# Mutational analysis of a minibinder against a Cloacimonadota four-helix bundle protein

Target, a four-helix bundle protein from a Cloacimonadota bacterium: MNEEKKTKSIQKKFDLQDWFIDYAVRIIHVSEQLPETKAGKYISYQILRSSTSLAANYGEAQSDESKADFIHKLKIFLFLKELRENEVWLKIILSAKLIKPSTKLSPLLQETHELISILFKSIDTAKKKHA

Starting design, an 87-residue minibinder: GRERRTLEIDLELEVGGRRERRRIRVDYPAGEPLGEETKLSLARAAAEVIEDLRRRYPFADDIEAVAEEVADLVYDAATEILRRRAQ

The site was a largely helical surface on which the target's hydrophobic F70, L74, F77 and L78 lay among the charged K67, D69, K73, K81, E82 and K127. Helix 1 of the binder ran along this surface, while helix 2 met the target around S66, K67 and F70. All structures and binding outcomes described here were predicted by computer, and none was measured experimentally.

In each round, a script mutated the best design so far, termed the parent sequence, and the variant was compared with that parent.

## Round 1: L40S

L40S performed about as well as the parent sequence in silico and was not retained. The helix 1 leucine had rested against target K73, F77, I123 and K127, whereas serine only grazed K73 and F77. Despite its reach, the large side chain appeared dispensable.

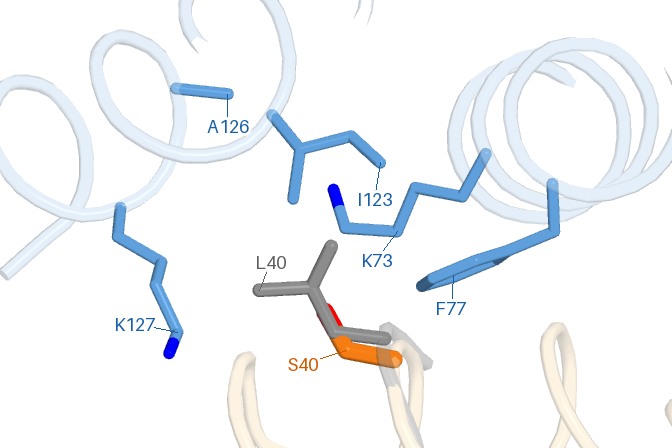
L40S with target K73, F77, I123, A126 and K127, showing the old side chain in gray, the new one in orange and target residues in blue. In every panel, a dashed line is a polar contact in that particular model; only those that persist from model to model count as bonds in the text.

## Round 2: A71L+D72S

A71L+D72S underperformed in silico, leaving the parent sequence in place. On helix 2, leucine at 71 made fuller contact with target I71 and L74 than alanine had, while serine at 72 replaced a salt bridge to target K67 with a hydrogen bond. Either the lost charge pair or the added bulk could have been responsible.

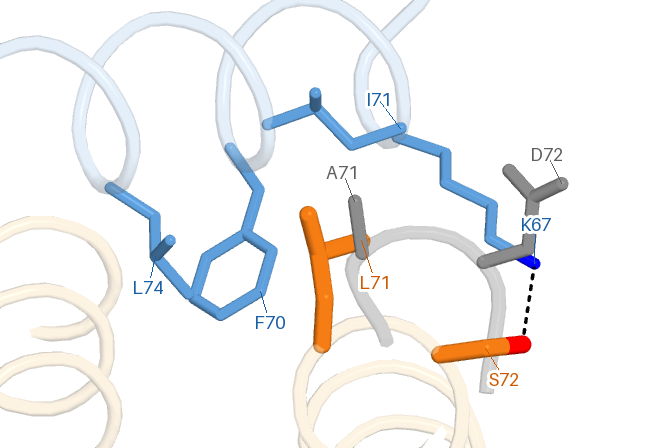
A71L+D72S beside target K67, F70, I71 and L74.

## Round 3: E36L+K39P

The parent sequence outperformed E36L+K39P in silico and was kept. Leucine at 36 still touched target H130 but could not sustain the salt bridge to K73. Proline at 39 gave up the lysine's hydrogen bond to target S66 and salt bridge to D69. Lacking a backbone amide hydrogen, proline may also have disturbed helix 1, although neither mutation was tested alone.

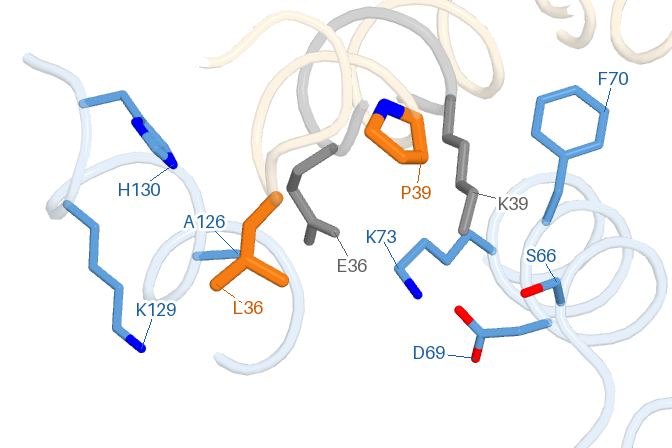
E36L+K39P with nearby target residues, including S66, D69, F70, K73 and H130.

## Round 4: R44E

R44E outperformed the parent sequence in silico and was carried forward. Both side chains lay against target F77, but the glutamate also formed a salt bridge with target K127. One turn along helix 1, binder E48 gained another with target K81. Swapping a positive charge for a negative one probably suited this lysine-bordered part of the site.

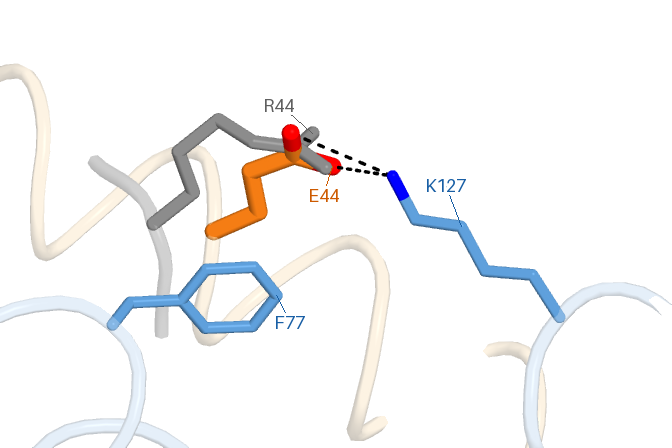
R44E next to target F77 and K127.

## Round 5: L40A+A46P

With L40A+A46P, the design underperformed in silico, and both mutations were dropped. Alanine at 40 kept contact only with target K127. Proline at 46 fitted more closely against target F70 and L74, while binder K39 lost its polar bonds to target S66 and D69. Since serine had been tolerated at 40, a proline in the middle of helix 1 was the likelier, though unproven, cause.

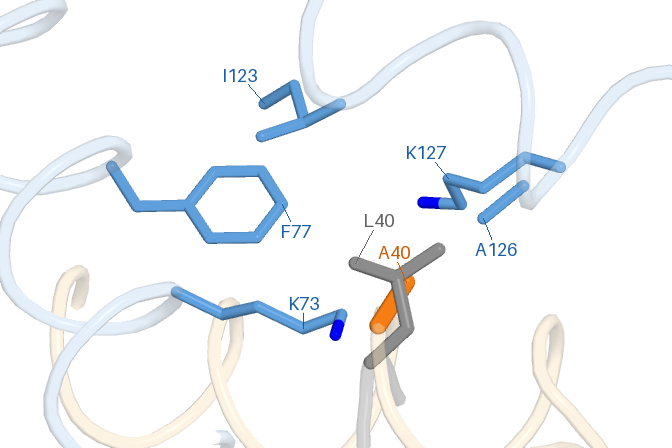
L40A among target K73, F77, I123, A126 and K127.

## Round 6: Y75Q+D76W

Y75Q+D76W underperformed the parent sequence in silico and was discarded. On helix 2, glutamine at 75 still hydrogen-bonded to target S66 and touched F70, but lost the tyrosine's packing and backbone hydrogen bond with K67. Tryptophan at 76 removed a salt bridge to that same lysine and found no lasting partner. A looser hold on target K67 was a plausible explanation.

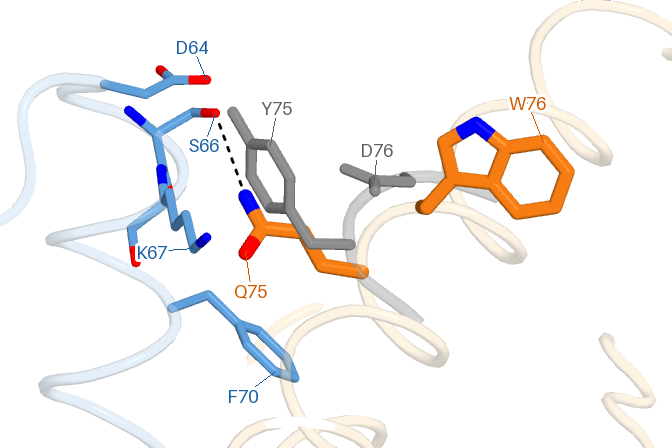
Y75Q+D76W alongside target D64, S66, K67 and F70.

## Round 7: E68A+A78G

E68A+A78G outperformed the parent sequence in silico and replaced it, with R44E still present. Position 68 on helix 2 only skimmed the target loop around Y58 before and after, and position 78 had no persistent target contact in either form. Binder A71 newly settled against target Y58, perhaps because the smaller residue at 68 left room, though the two mutations were not separated. Binder K39 lost its bonds to target S66 and D69, suggesting that these were not essential.

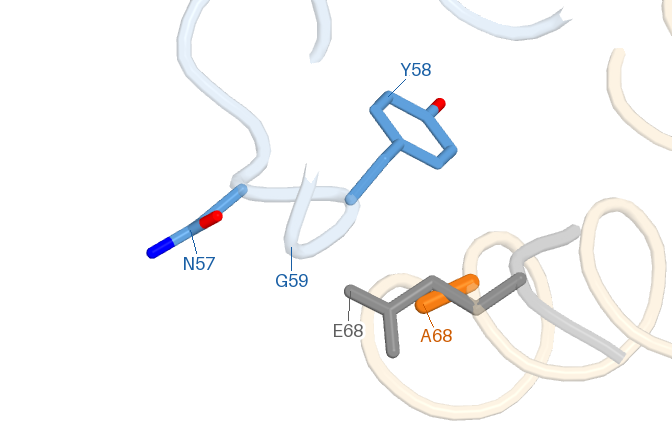
E68A near target N57, Y58 and G59.

## Round 8: L42R

L42R underperformed by a wide margin in silico and was rejected. Like the helix 1 leucine, arginine contacted target F70, but it brought a charge to a hydrophobic surface without forming a salt bridge, which was probably costly. Farther away, binder R54 and A71 both lost their contacts with target Y58.

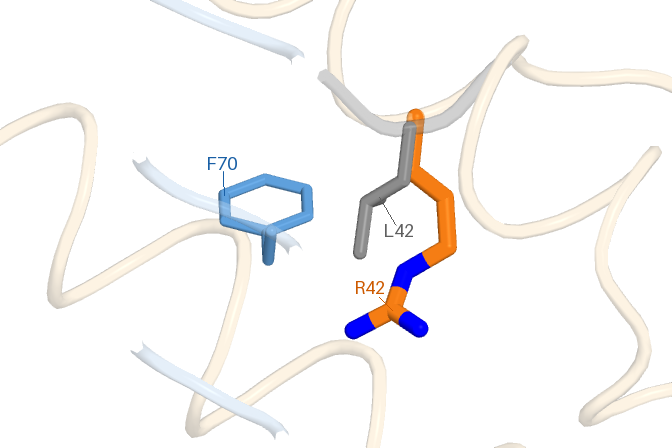
L42R and target F70.

## Round 9: Y75W

Y75W came out roughly level with the parent sequence in silico, so tyrosine stayed. Tryptophan preserved the packing against target S66, K67 and F70 without the hydrogen bonds to S66 and the K67 backbone. The aromatic surface at this helix 2 position therefore seemed to matter more than the hydroxyl group.

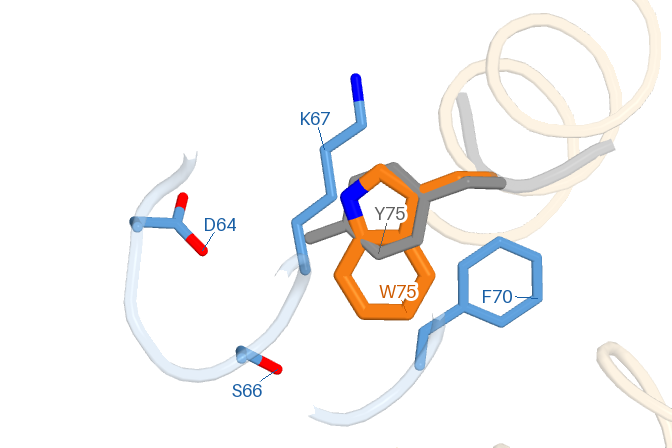
Y75W with target D64, S66, K67 and F70.

## Round 10: A68L

In silico, A68L underperformed, and the parent sequence kept its alanine. That residue had lightly touched target N57 and Y58, whereas leucine held no stable contact, and binder A71 came away from target Y58. As in round 7, a small residue at 68 appeared to help helix 2 approach this loop.

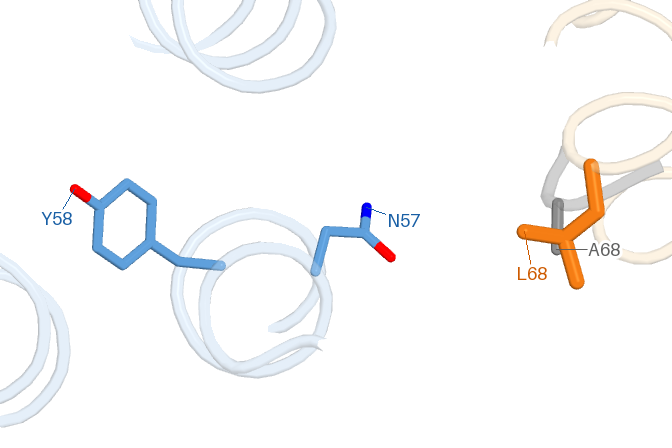
A68L beside target N57 and Y58.

## Round 11: A43E

A43E greatly underperformed the parent sequence in silico and was not adopted. The helix 1 alanine had nestled among target F70, K73, L74 and F77. Glutamate kept those neighbours but placed a larger, charged group in a mostly hydrophobic pocket, near the similarly charged target D69. Crowding, charge burial and repulsion could all have contributed.

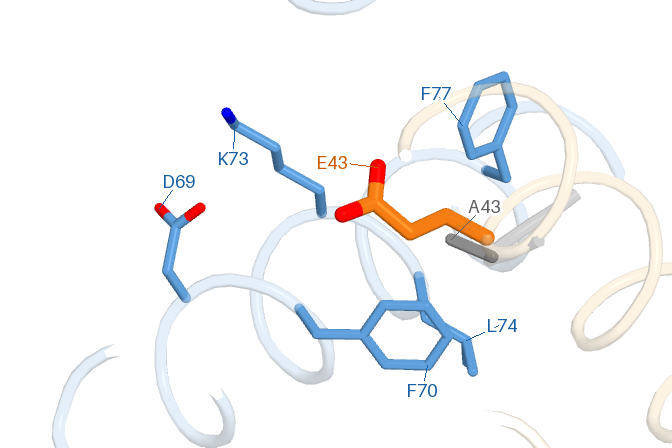
A43E among target D69, F70, K73, L74 and F77.

## Round 12: A43N

The parent sequence far outperformed A43N in silico and remained unchanged. Asparagine contacted the same target pocket of F70, K73, L74 and F77, while binder R54 and A71 lost touch with target Y58. Because a neutral residue also fared badly, size or polarity explained the sensitivity of position 43 better than charge alone.

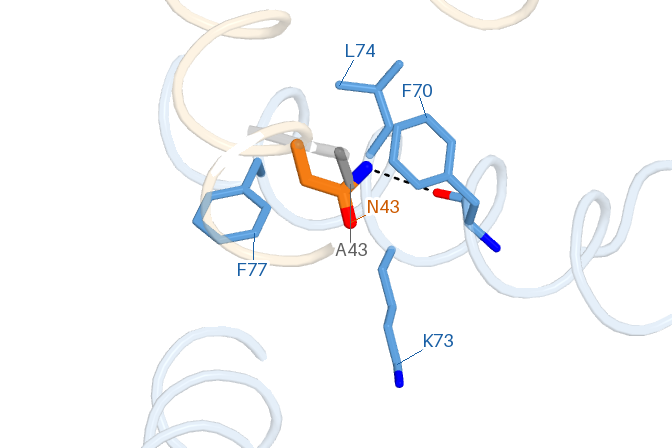
A43N with target F70, K73, L74 and F77.

## Round 13: A67I+Y75I

A67I+Y75I underperformed severely in silico and was set aside. On helix 2, isoleucine at 67 met target L78 instead of brushing Y58, and binder R54 and A71 lost their contacts with that tyrosine too. Isoleucine at 75 still touched target K67 and F70 but lost S66 and the hydrogen bonds. Bulk near the target loop, removal of the aromatic ring, or both may have caused the decline.

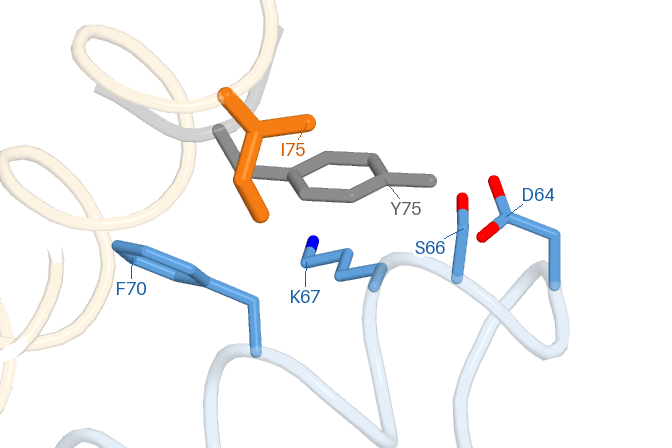
Y75I next to target D64, S66, K67 and F70.

## Round 14: E44W+V74M

The E44W+V74M variant substantially underperformed in silico and was not carried forward. Tryptophan at 44 lay against target F77 and K81 but removed the negative charge introduced in round 4. On helix 2, methionine at 74 made only glancing contact with target F70, where valine had fitted closely. Either loss might have outweighed the added aromatic surface.

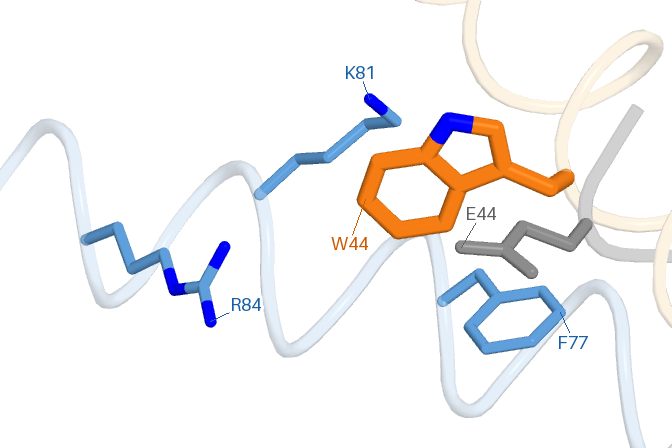
E44W alongside target F77, K81 and R84.

## Round 15: E36D+E64D

E36D+E64D made little difference in silico, and the parent sequence stood. On helix 1, the shorter aspartate at 36 lost the salt bridge to target K73 while remaining near the acidic D69. On helix 2, aspartate at 64 sat more closely against target A56. These changes were presumably minor or offset each other.

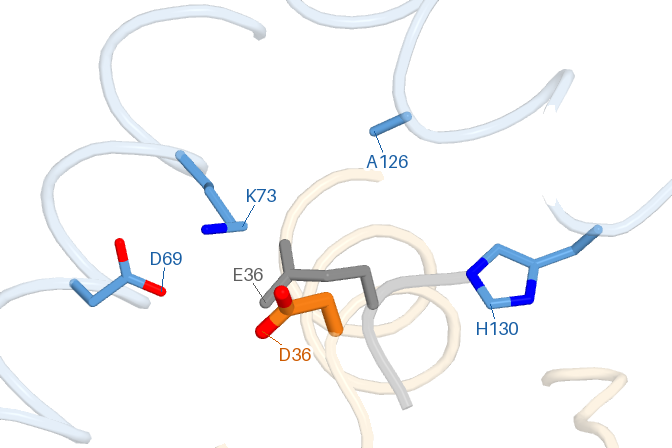
E36D near target D69, K73, A126 and H130.

## Round 16: E51F

E51F roughly matched the parent sequence in silico and was not retained. Phenylalanine kept this helix 1 position in contact with target L78 and K81, and exchanged a like-charge approach to target E82 for packing. Binder A71, however, lost contact with target Y58, which may have cancelled any benefit.

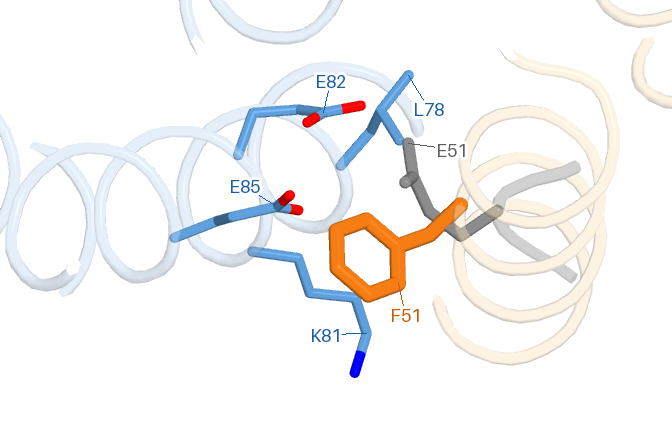
E51F with target L78, K81, E82 and E85.

## Final design

The best design carried R44E+E68A+A78G. It far outperformed the starting design in silico, and its interface was predicted with confidence.

Final sequence: GRERRTLEIDLELEVGGRRERRRIRVDYPAGEPLGEETKLSLAEAAAEVIEDLRRRYPFADDIEAVAAEVADLVYDAGTEILRRRAQ

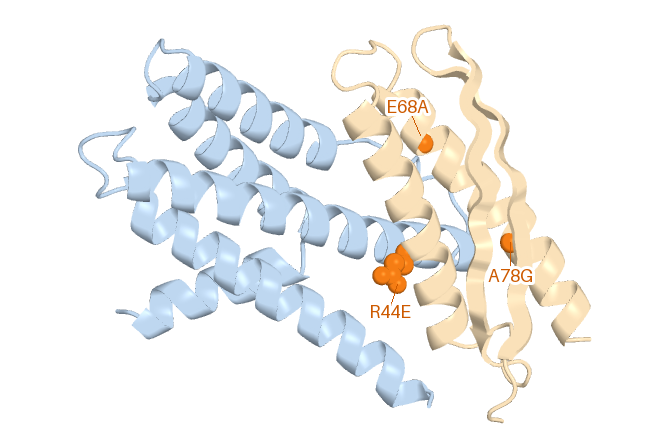
The final complex, with the target in pale blue, the binder in pale orange and the side chains that differ from the start as orange spheres.

## What the predictions favored

The predictions favored a close, nonpolar fit over target F70, L74, F77 and L78, provided by binder L42, A43, A47 and I50 on helix 1 and V74 and Y75 on helix 2. The clearest preferences were for a hydrophobic residue at 42 and a very small one at 43. Either tyrosine or tryptophan served at 75, while 47 and 50 were never varied.

Around this core, the models favored glutamate at binder position 44, in the region bordered by target K81 and K127, although its salt bridge to K127 did not persist in the final structure. They also favored a small residue at 68, which accompanied contact between binder A71 and target Y58. Binder positions 40 and 51 were more permissive, accepting serine and phenylalanine respectively.

The changes to avoid, according to the predictions, were arginine at binder position 42, larger polar residues at 43 and bulk at 68. Prolines in helix 1 and nonaromatic residues at 75 also looked unfavorable, though they were tested only alongside other mutations. Extra salt bridges at the rim, to target K67 or D69, did not restore predicted binding when the hydrophobic core was poorly matched.